Biochemist: The target is a DUF1353 domain-containing protein.

Target sequence: MNVRIVFVDTPLLVAMPFSGKYALSRDLELKYAMGDYTETVIIPTGFLTDGASIPKIAWSLIGTPFEPRFITAAIVHDYMCDNNWDVDVMSDIFKLLLQLSNVPSDVADLMYRAVYLYKSIV

Starting minibinder sequence: SERIRRILRHYDEFADGMARLARKSGDPEIIRQVAEIRAELDALAELIRRGEATQAQKQRWADGAMRIKDIAVAPQLN

Here is the predicted structure of the unmutated complex.
């Protein structure tokens, strides 16, 4: 079943310098579809993330420490990993969010494979 | 076993993609390093596919798969 992004919020983040993480400063809504099934995910204000579910190599693919094209995908992936989403679904959504953020398709595909393998092996 | 076959298929596609990036780099040392590590990982993947891998061999495969992506993409970003 093909996953499609219906809607995703732009994230609002606050840096948490004493913990080395970022926190959502408002809820982040994601709505996605698989065939006729639709799911709405609300990632709550206060959700802490450091992108730990994303292999370190993915952050280096873009050559900048402040790459906005990745941050939405990273937040959503961290949340889905914490909440035990199916690896196929969460990896598909990760790739789709990268593509929506104008990550080149070959980079997005490699990052998709990396997060899939990391989650499946660990 | 269907899950393991999917994992190994994703590995094959990932390794192919990394090899293509290594070739695009034009750096013979990167191409050689990716090819060498991949040869070891493909052998371990075959043991996993047959259900014959020890836990240590599975772990070595997982560690190596993570290492291959580190080697192959670093030059593409600099």
């Amino acid at each position: 079943m093909n996953v499609r992004i219906v809607f995703v919020d732009t994230p609002l983040l606050v840096a948490m310098p004493f913990s080395g993480k970022y926190a959502l400063s408002r809820d982040l809504e994601l709505k996605y579809a698989m065939g006729d099934y639709t799911e709405t995910v609300i990632i709550p204000t206060g959700f802490l993330t450091d992108g730990a579910s994303i292999p370190k190599i993915a952050w280096s693919l873009i050559g900048t420490p402040f790459e906005p094209r990745f941050i939405t995908a990273a937040i959503v992936h961290d949340y889905m990993c914490d909440n035990n989403w199916d690896v196929d679904v969460m990896s598909d959504i990760f790739k789709l969010l990268l593509q929506l953020s104008n990550v080149p398709s070959d980079v997005a595909d490699l990052m998709y494979r990396a997060v899939y393998l990391y989650k499946s092996i660990v | 076993s269907e899950r393991i076959r999917r994992i190994l298929r994703h590995y094959d596609e990932f390794a192919d993609g990394m090899a293509r990036l290594a070739r695009k780099s034009g750096d013979p040392e990167i191409i050689r390093q990716v090819a060498e590590i991949r040869a070891e990982l493909d052998a371990l993947a075959e043991l996993i596919r047959r259900g014959e891998a020890t836990q240590a061999q599975k772990q070595r495969w997982a560690d190596g798969a993570m290492r291959i992506k580190d080697i192959a993409v670093a030059p593409q970003l600099n």

Structural biologist: All the structures and changes in binding here are predictions, not measurements.

Biochemist: What does R3→Y/H10→R do to the binder in the first round?

Structural biologist: It is predicted to weaken binding greatly, so the start remains the working design. In helix 1, H10 hydrogen-bonds to target Y112 and rests against R113 and Y116, while R3 only grazes target S120. The variant cannot be placed reliably. Arginine might be repelled by target R113, but neither substitution is tested alone.

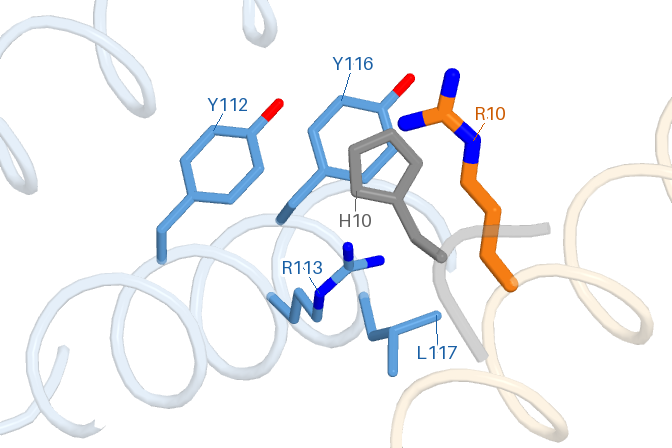
H10→R, with the old side chain gray, the new one orange, and target Y112, R113, Y116 and L117 blue. Dashes in these pictures mark polar contacts in a single prediction; some don't hold up in repeat predictions, and the text doesn't count them.

Biochemist: What about E13→A/L77→M?

Structural biologist: That scores above the start and becomes the working design. Alanine keeps glutamate's contact with target R113. In helix 3, M77 gives up leucine's contacts with target L61 and I62, but the binder shifts, bringing its L21 against target L61 and its M66 against target I121. This new hydrophobic packing may explain the gain.

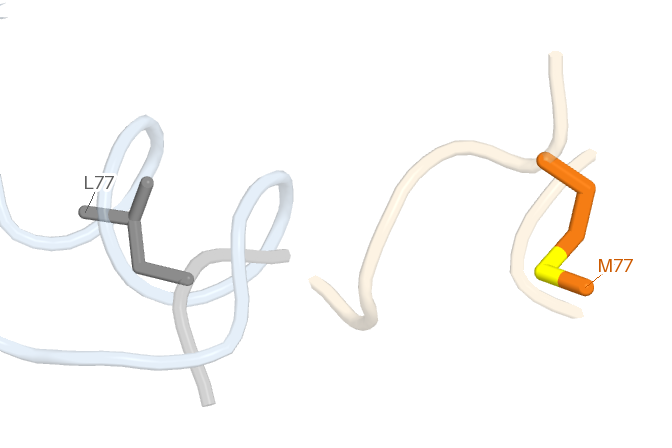
L77→M, with the old binder overlaid on the new pose and no target residue near enough to draw.

Biochemist: And W61→K/A74→M?

Structural biologist: The pair is computed to be strongly unfavorable and is dropped. W61 lies against target I121, whereas neither new side chain finds a steady partner. The binder moves, and its M66 also leaves I121. Lysine probably covers that nonpolar patch poorly.

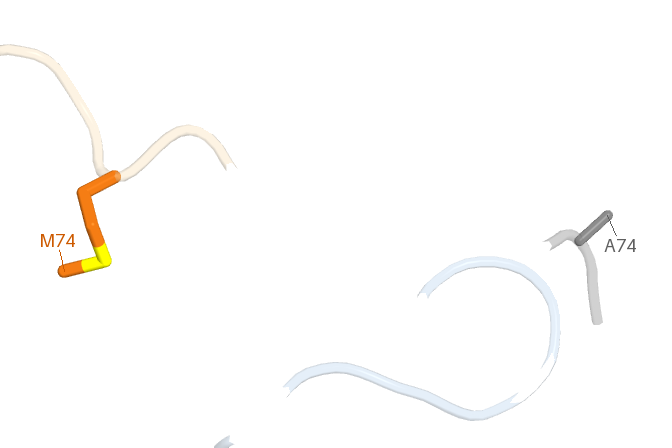
A74→M, with the old binder overlaid on the new pose and no target residue within drawing range.

Biochemist: How does I7→T/A74→E fare?

Structural biologist: It scores below the working design. I7 sits against target S120, which the smaller threonine only brushes, and E74 loses alanine's faint contact with target S60 and L61. Looser packing is a plausible cause.

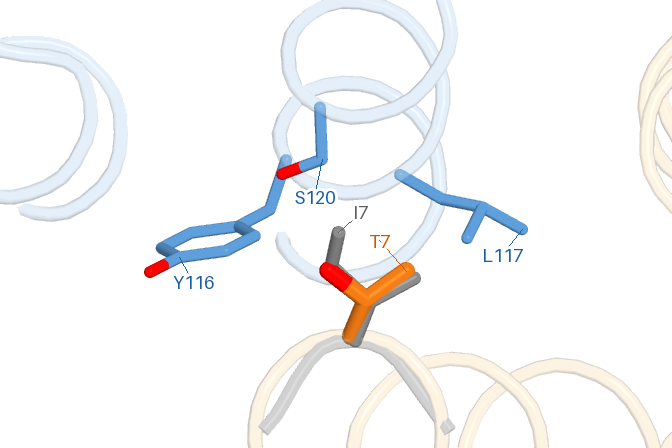
I7→T beside target Y116, L117 and S120.

Biochemist: What happens with A65→V/M77→L?

Structural biologist: It is predicted to strengthen binding, and both substitutions carry forward. A65 hardly reaches target I121, while valine's extra methyl groups meet target A114 and L117, a good hydrophobic match. The restored L77 touches target F70 and makes a backbone hydrogen bond to R69. As the binder resettles, its I48 and K58 reach target I121 and its Q59 hydrogen-bonds to target Y118, although helix 1 loses some packing.

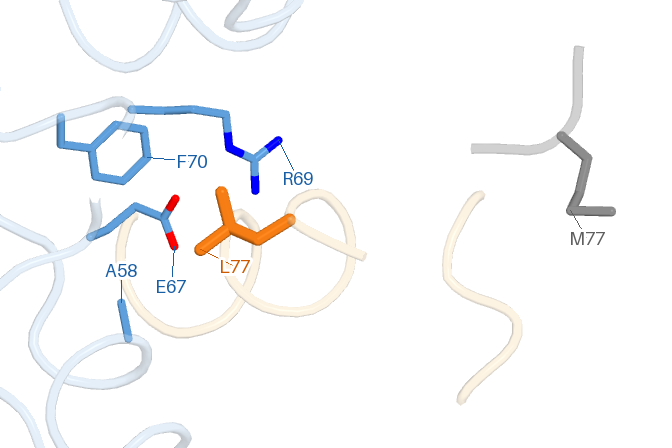
M77→L near target A58, E67, R69 and F70, with the old binder overlaid on the new pose.

Biochemist: And R6→E/F14→W?

Structural biologist: That scores far below the new working design. Glutamate loses R6's salt bridge to target D88 and hydrogen bond to Y116, and D88 may repel it. Tryptophan keeps F14's partners and adds target L110, but binder R3 and H10 lose hydrogen bonds, perhaps because the larger ring disturbs how helix 1 sits.

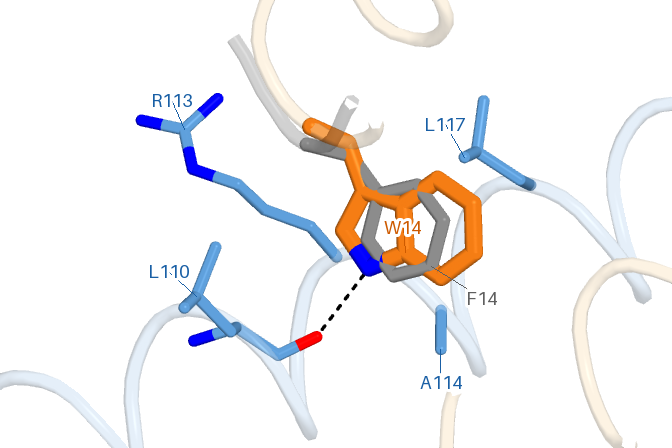
F14→W among target L110, R113, A114 and L117.

Biochemist: What does A62→L/M66→W give?

Structural biologist: It is computed to be unfavorable. Position 62 trades target V122 for I121, and W66 adds target I54 and P55 to methionine's partners, A114, V115 and Y118. However, binder H10 leaves target L117 and binder K69 leaves target A114, so the extra bulk may compromise the fit elsewhere.

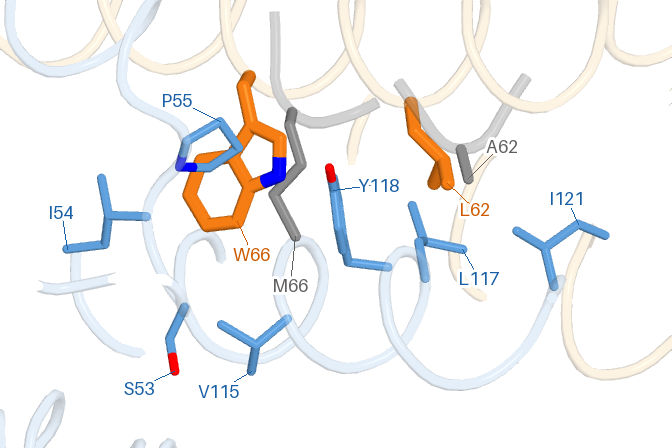
A62→L/M66→W with target residues including I54, P55, V115, Y118 and I121.

Biochemist: How about F14→D/D70→N?

Structural biologist: Predicted binding is much weaker, and no dependable arrangement emerges. F14 lies across target R113, A114 and L117, while D70 only skims target P55, K56 and I57. Replacing a packed ring with a small charged group is the likelier problem.

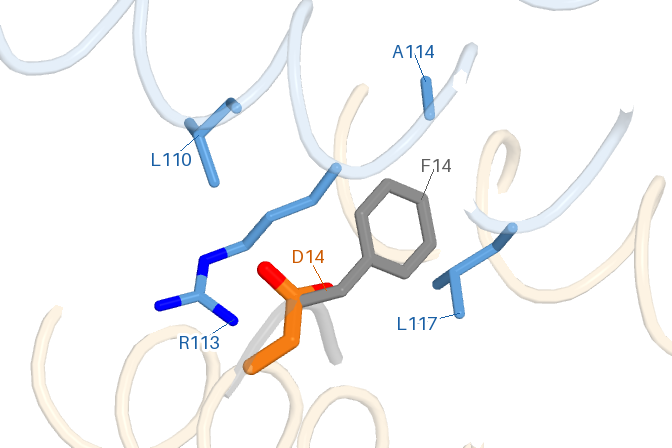
F14→D with target L110, R113, A114 and L117.

Biochemist: And R3→L/Q59→I?

Structural biologist: It scores about level with the working design, which stays. Hydrogen bonds from R3 to the target's S120 backbone and from Q59 to target Y118 disappear. Either they matter little, or new contacts compensate, such as binder K69's with target S53 and M111.

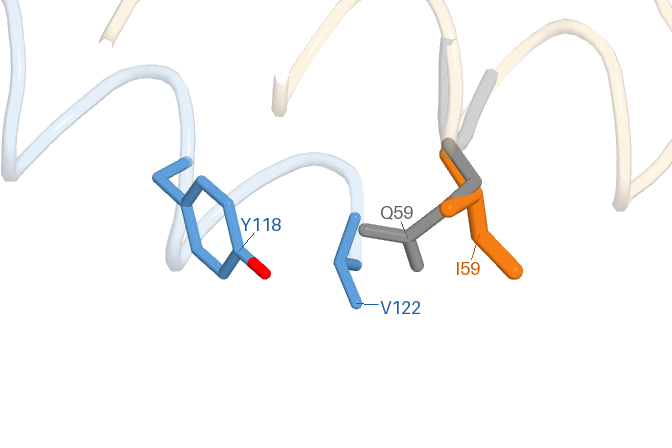
Q59→I beside target Y118 and V122.

Biochemist: What comes of H10→R/K24→Y?

Structural biologist: It is computed to be highly unfavorable. It replaces the histidine nestled against target Y112, Y116 and L117, and the lysine that pairs with target D106. Neither variant containing R10 can be positioned with confidence, which casts suspicion on that arginine without isolating it.

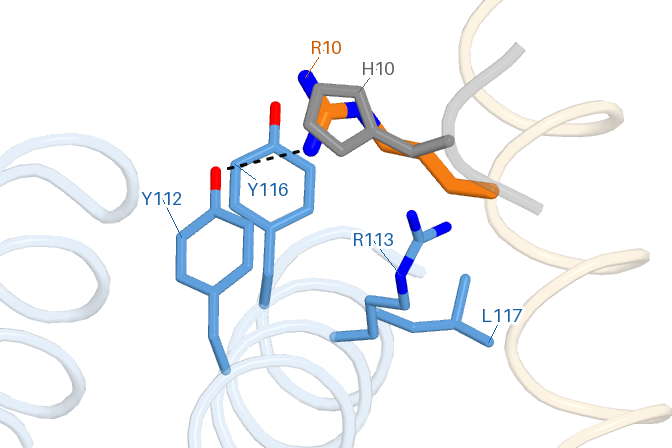
H10→R among target Y112, R113, Y116 and L117.

Biochemist: And F14→W/M66→I?

Structural biologist: This is predicted to weaken binding sharply. W14 again adds target L110, but I66 retains only target Y118, losing A114 and V115, and binder K24's salt bridge breaks. Branched isoleucine may lack methionine's reach, and tryptophan's extra contact has rescued neither variant.

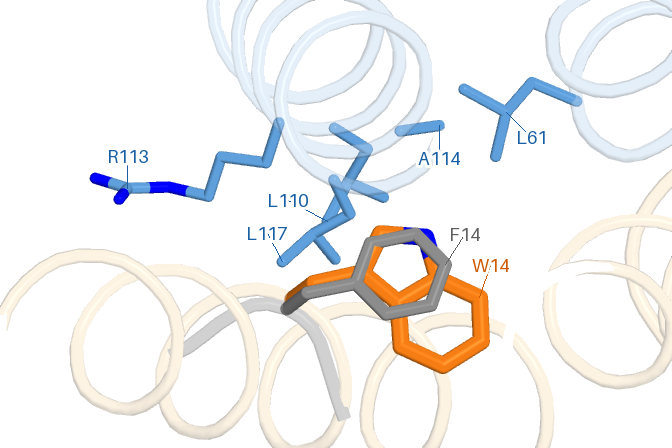
F14→W with target L61, L110, R113, A114 and L117.

Biochemist: Where does R6→M/F14→Q land?

Structural biologist: Below the working design. Uncharged M6 cannot form the salt bridge to target D88, and Q14 keeps target R113 and L117 but loses A114. Either loss could contribute.

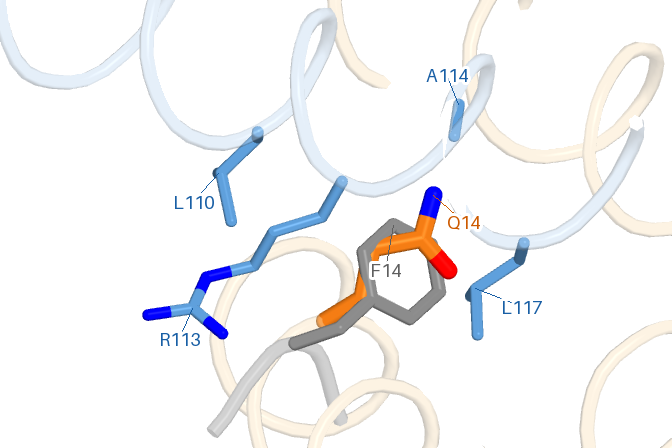
F14→Q beside target L110, R113, A114 and L117.

Biochemist: What about V73→W/L77→R?

Structural biologist: The computed effect is unfavorable. W73 keeps target V107 but exchanges M111 for K56, while R77 loses leucine's hold on target R69 and F70. A positive charge may be unwelcome near R69.

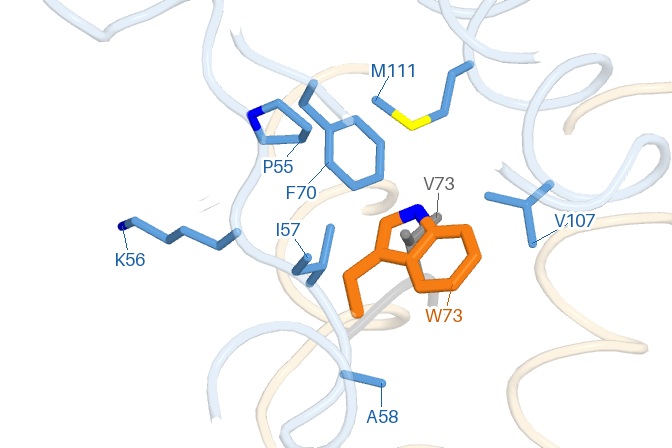
V73→W with target residues including K56, F70, V107 and M111.

Biochemist: And A56→E/V65→A?

Structural biologist: It is predicted to weaken binding. Position 56 has no lasting target contact either way, which points toward the loss of valine. Alanine no longer reaches target A114 and L117, the binder shifts, and its R6 separates from target D88.

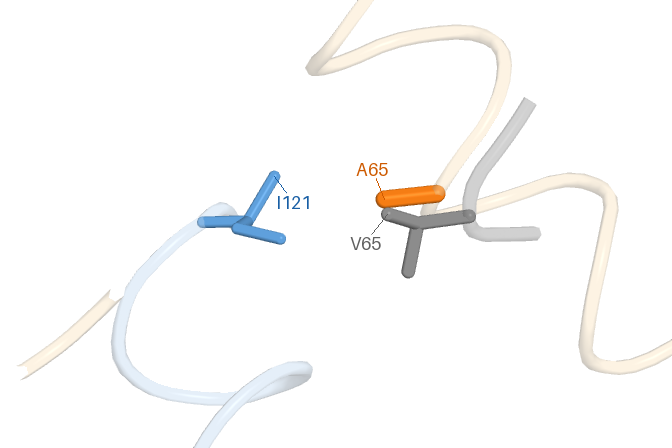
V65→A near target I121, with the old binder overlaid on the new pose.

Biochemist: How does A19→D/K69→M compare?

Structural biologist: It is computed to be roughly neutral and is not kept. Position 19 stays out of the interface. M69 retains target A114 and adds I57 and M111, yet that extra packing brings the pair no evident benefit.

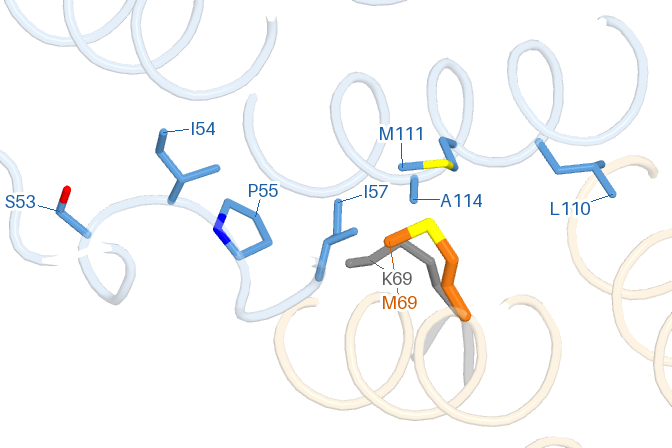
K69→M with target residues including I57, M111 and A114.

Biochemist: And D70→E/L77→M?

Structural biologist: Predicted binding is essentially unchanged, so the working design stands. Both acids at position 70 merely graze the target. M77 preserves leucine's contacts with target R69 and F70 and adds E67, V103 and P104, suggesting that either nonpolar side chain can serve.

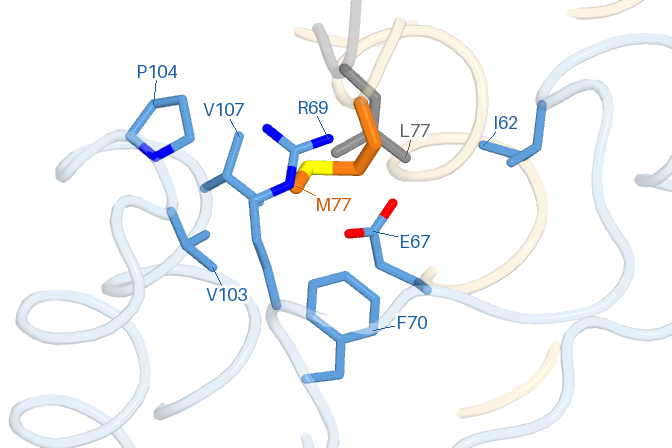
L77→M with target residues including E67, R69, F70, V103 and P104.

Biochemist: What does R6→K/M18→G do?

Structural biologist: It is computed to be favorable and becomes the working design. Lysine preserves the salt bridge to target D88 and leans on Y116 in place of arginine's hydrogen bond. G18 nearly loses methionine's contact with target L110, but binder F14 now reaches L110, and binder L21 meets target D106 and V107. Removing the side chain may let helix 1 settle better, despite glycine's usual cost in a helix, though neither substitution can be credited alone.

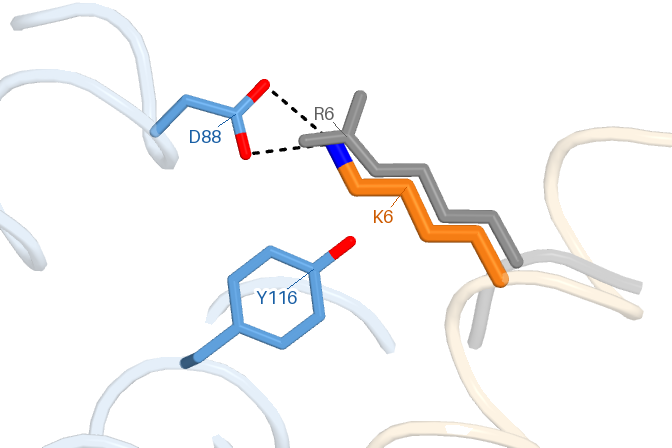
R6→K beside target D88 and Y116.

Biochemist: Which design ranks highest overall?

Structural biologist: That one, which scores far above the start. It carries R6→K/E13→A/M18→G/A65→V, with position 77 back to leucine.

Final sequence: SERIRKILRHYDAFADGGARLARKSGDPEIIRQVAEIRAELDALAELIRRGEATQAQKQRWADGVMRIKDIAVAPQLN

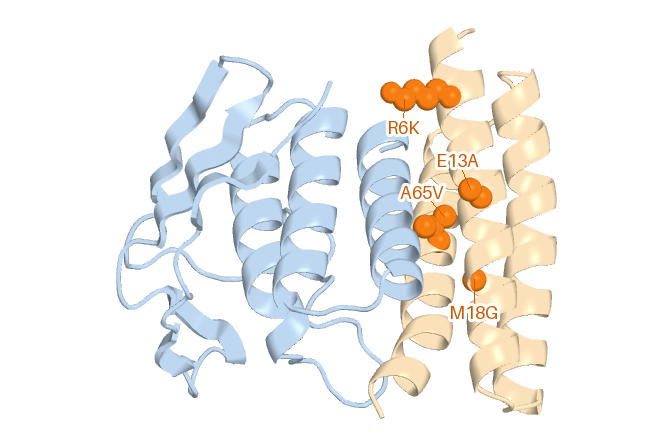
The whole final complex, with the target pale blue, the binder pale orange and side chains that differ from the start as orange spheres.

Biochemist: So what does this target want from a binder?

Structural biologist: The predictions favor close packing by binder helices 1 and 3 along the target helix from D106 to I121. Because substitutions come in pairs, individual preferences are inferences.

On helix 1, they favor histidine at 10 against target Y112 and Y116, phenylalanine at 14 across target R113, A114 and L117, and isoleucine at 7. Positive side chains at 6 and 24 flank these, pairing with target D88 and D106, while positions 13 and 18 can be small.

On helix 3, they favor hydrophobic side chains sized to their sites: W61 on target I121, V65 on target A114 and L117, M66 on target V115 and Y118, V73 on target V107 and M111, and leucine or methionine at 77 on target F70.

They argue against arginine at 10 or 77, replacing F14, losing the positive charge at 6, lysine at 61, and shrinking V65. Bulk alone is no guide, since variants with tryptophan at 14, 66 or 73 all reach new target residues and still score lower.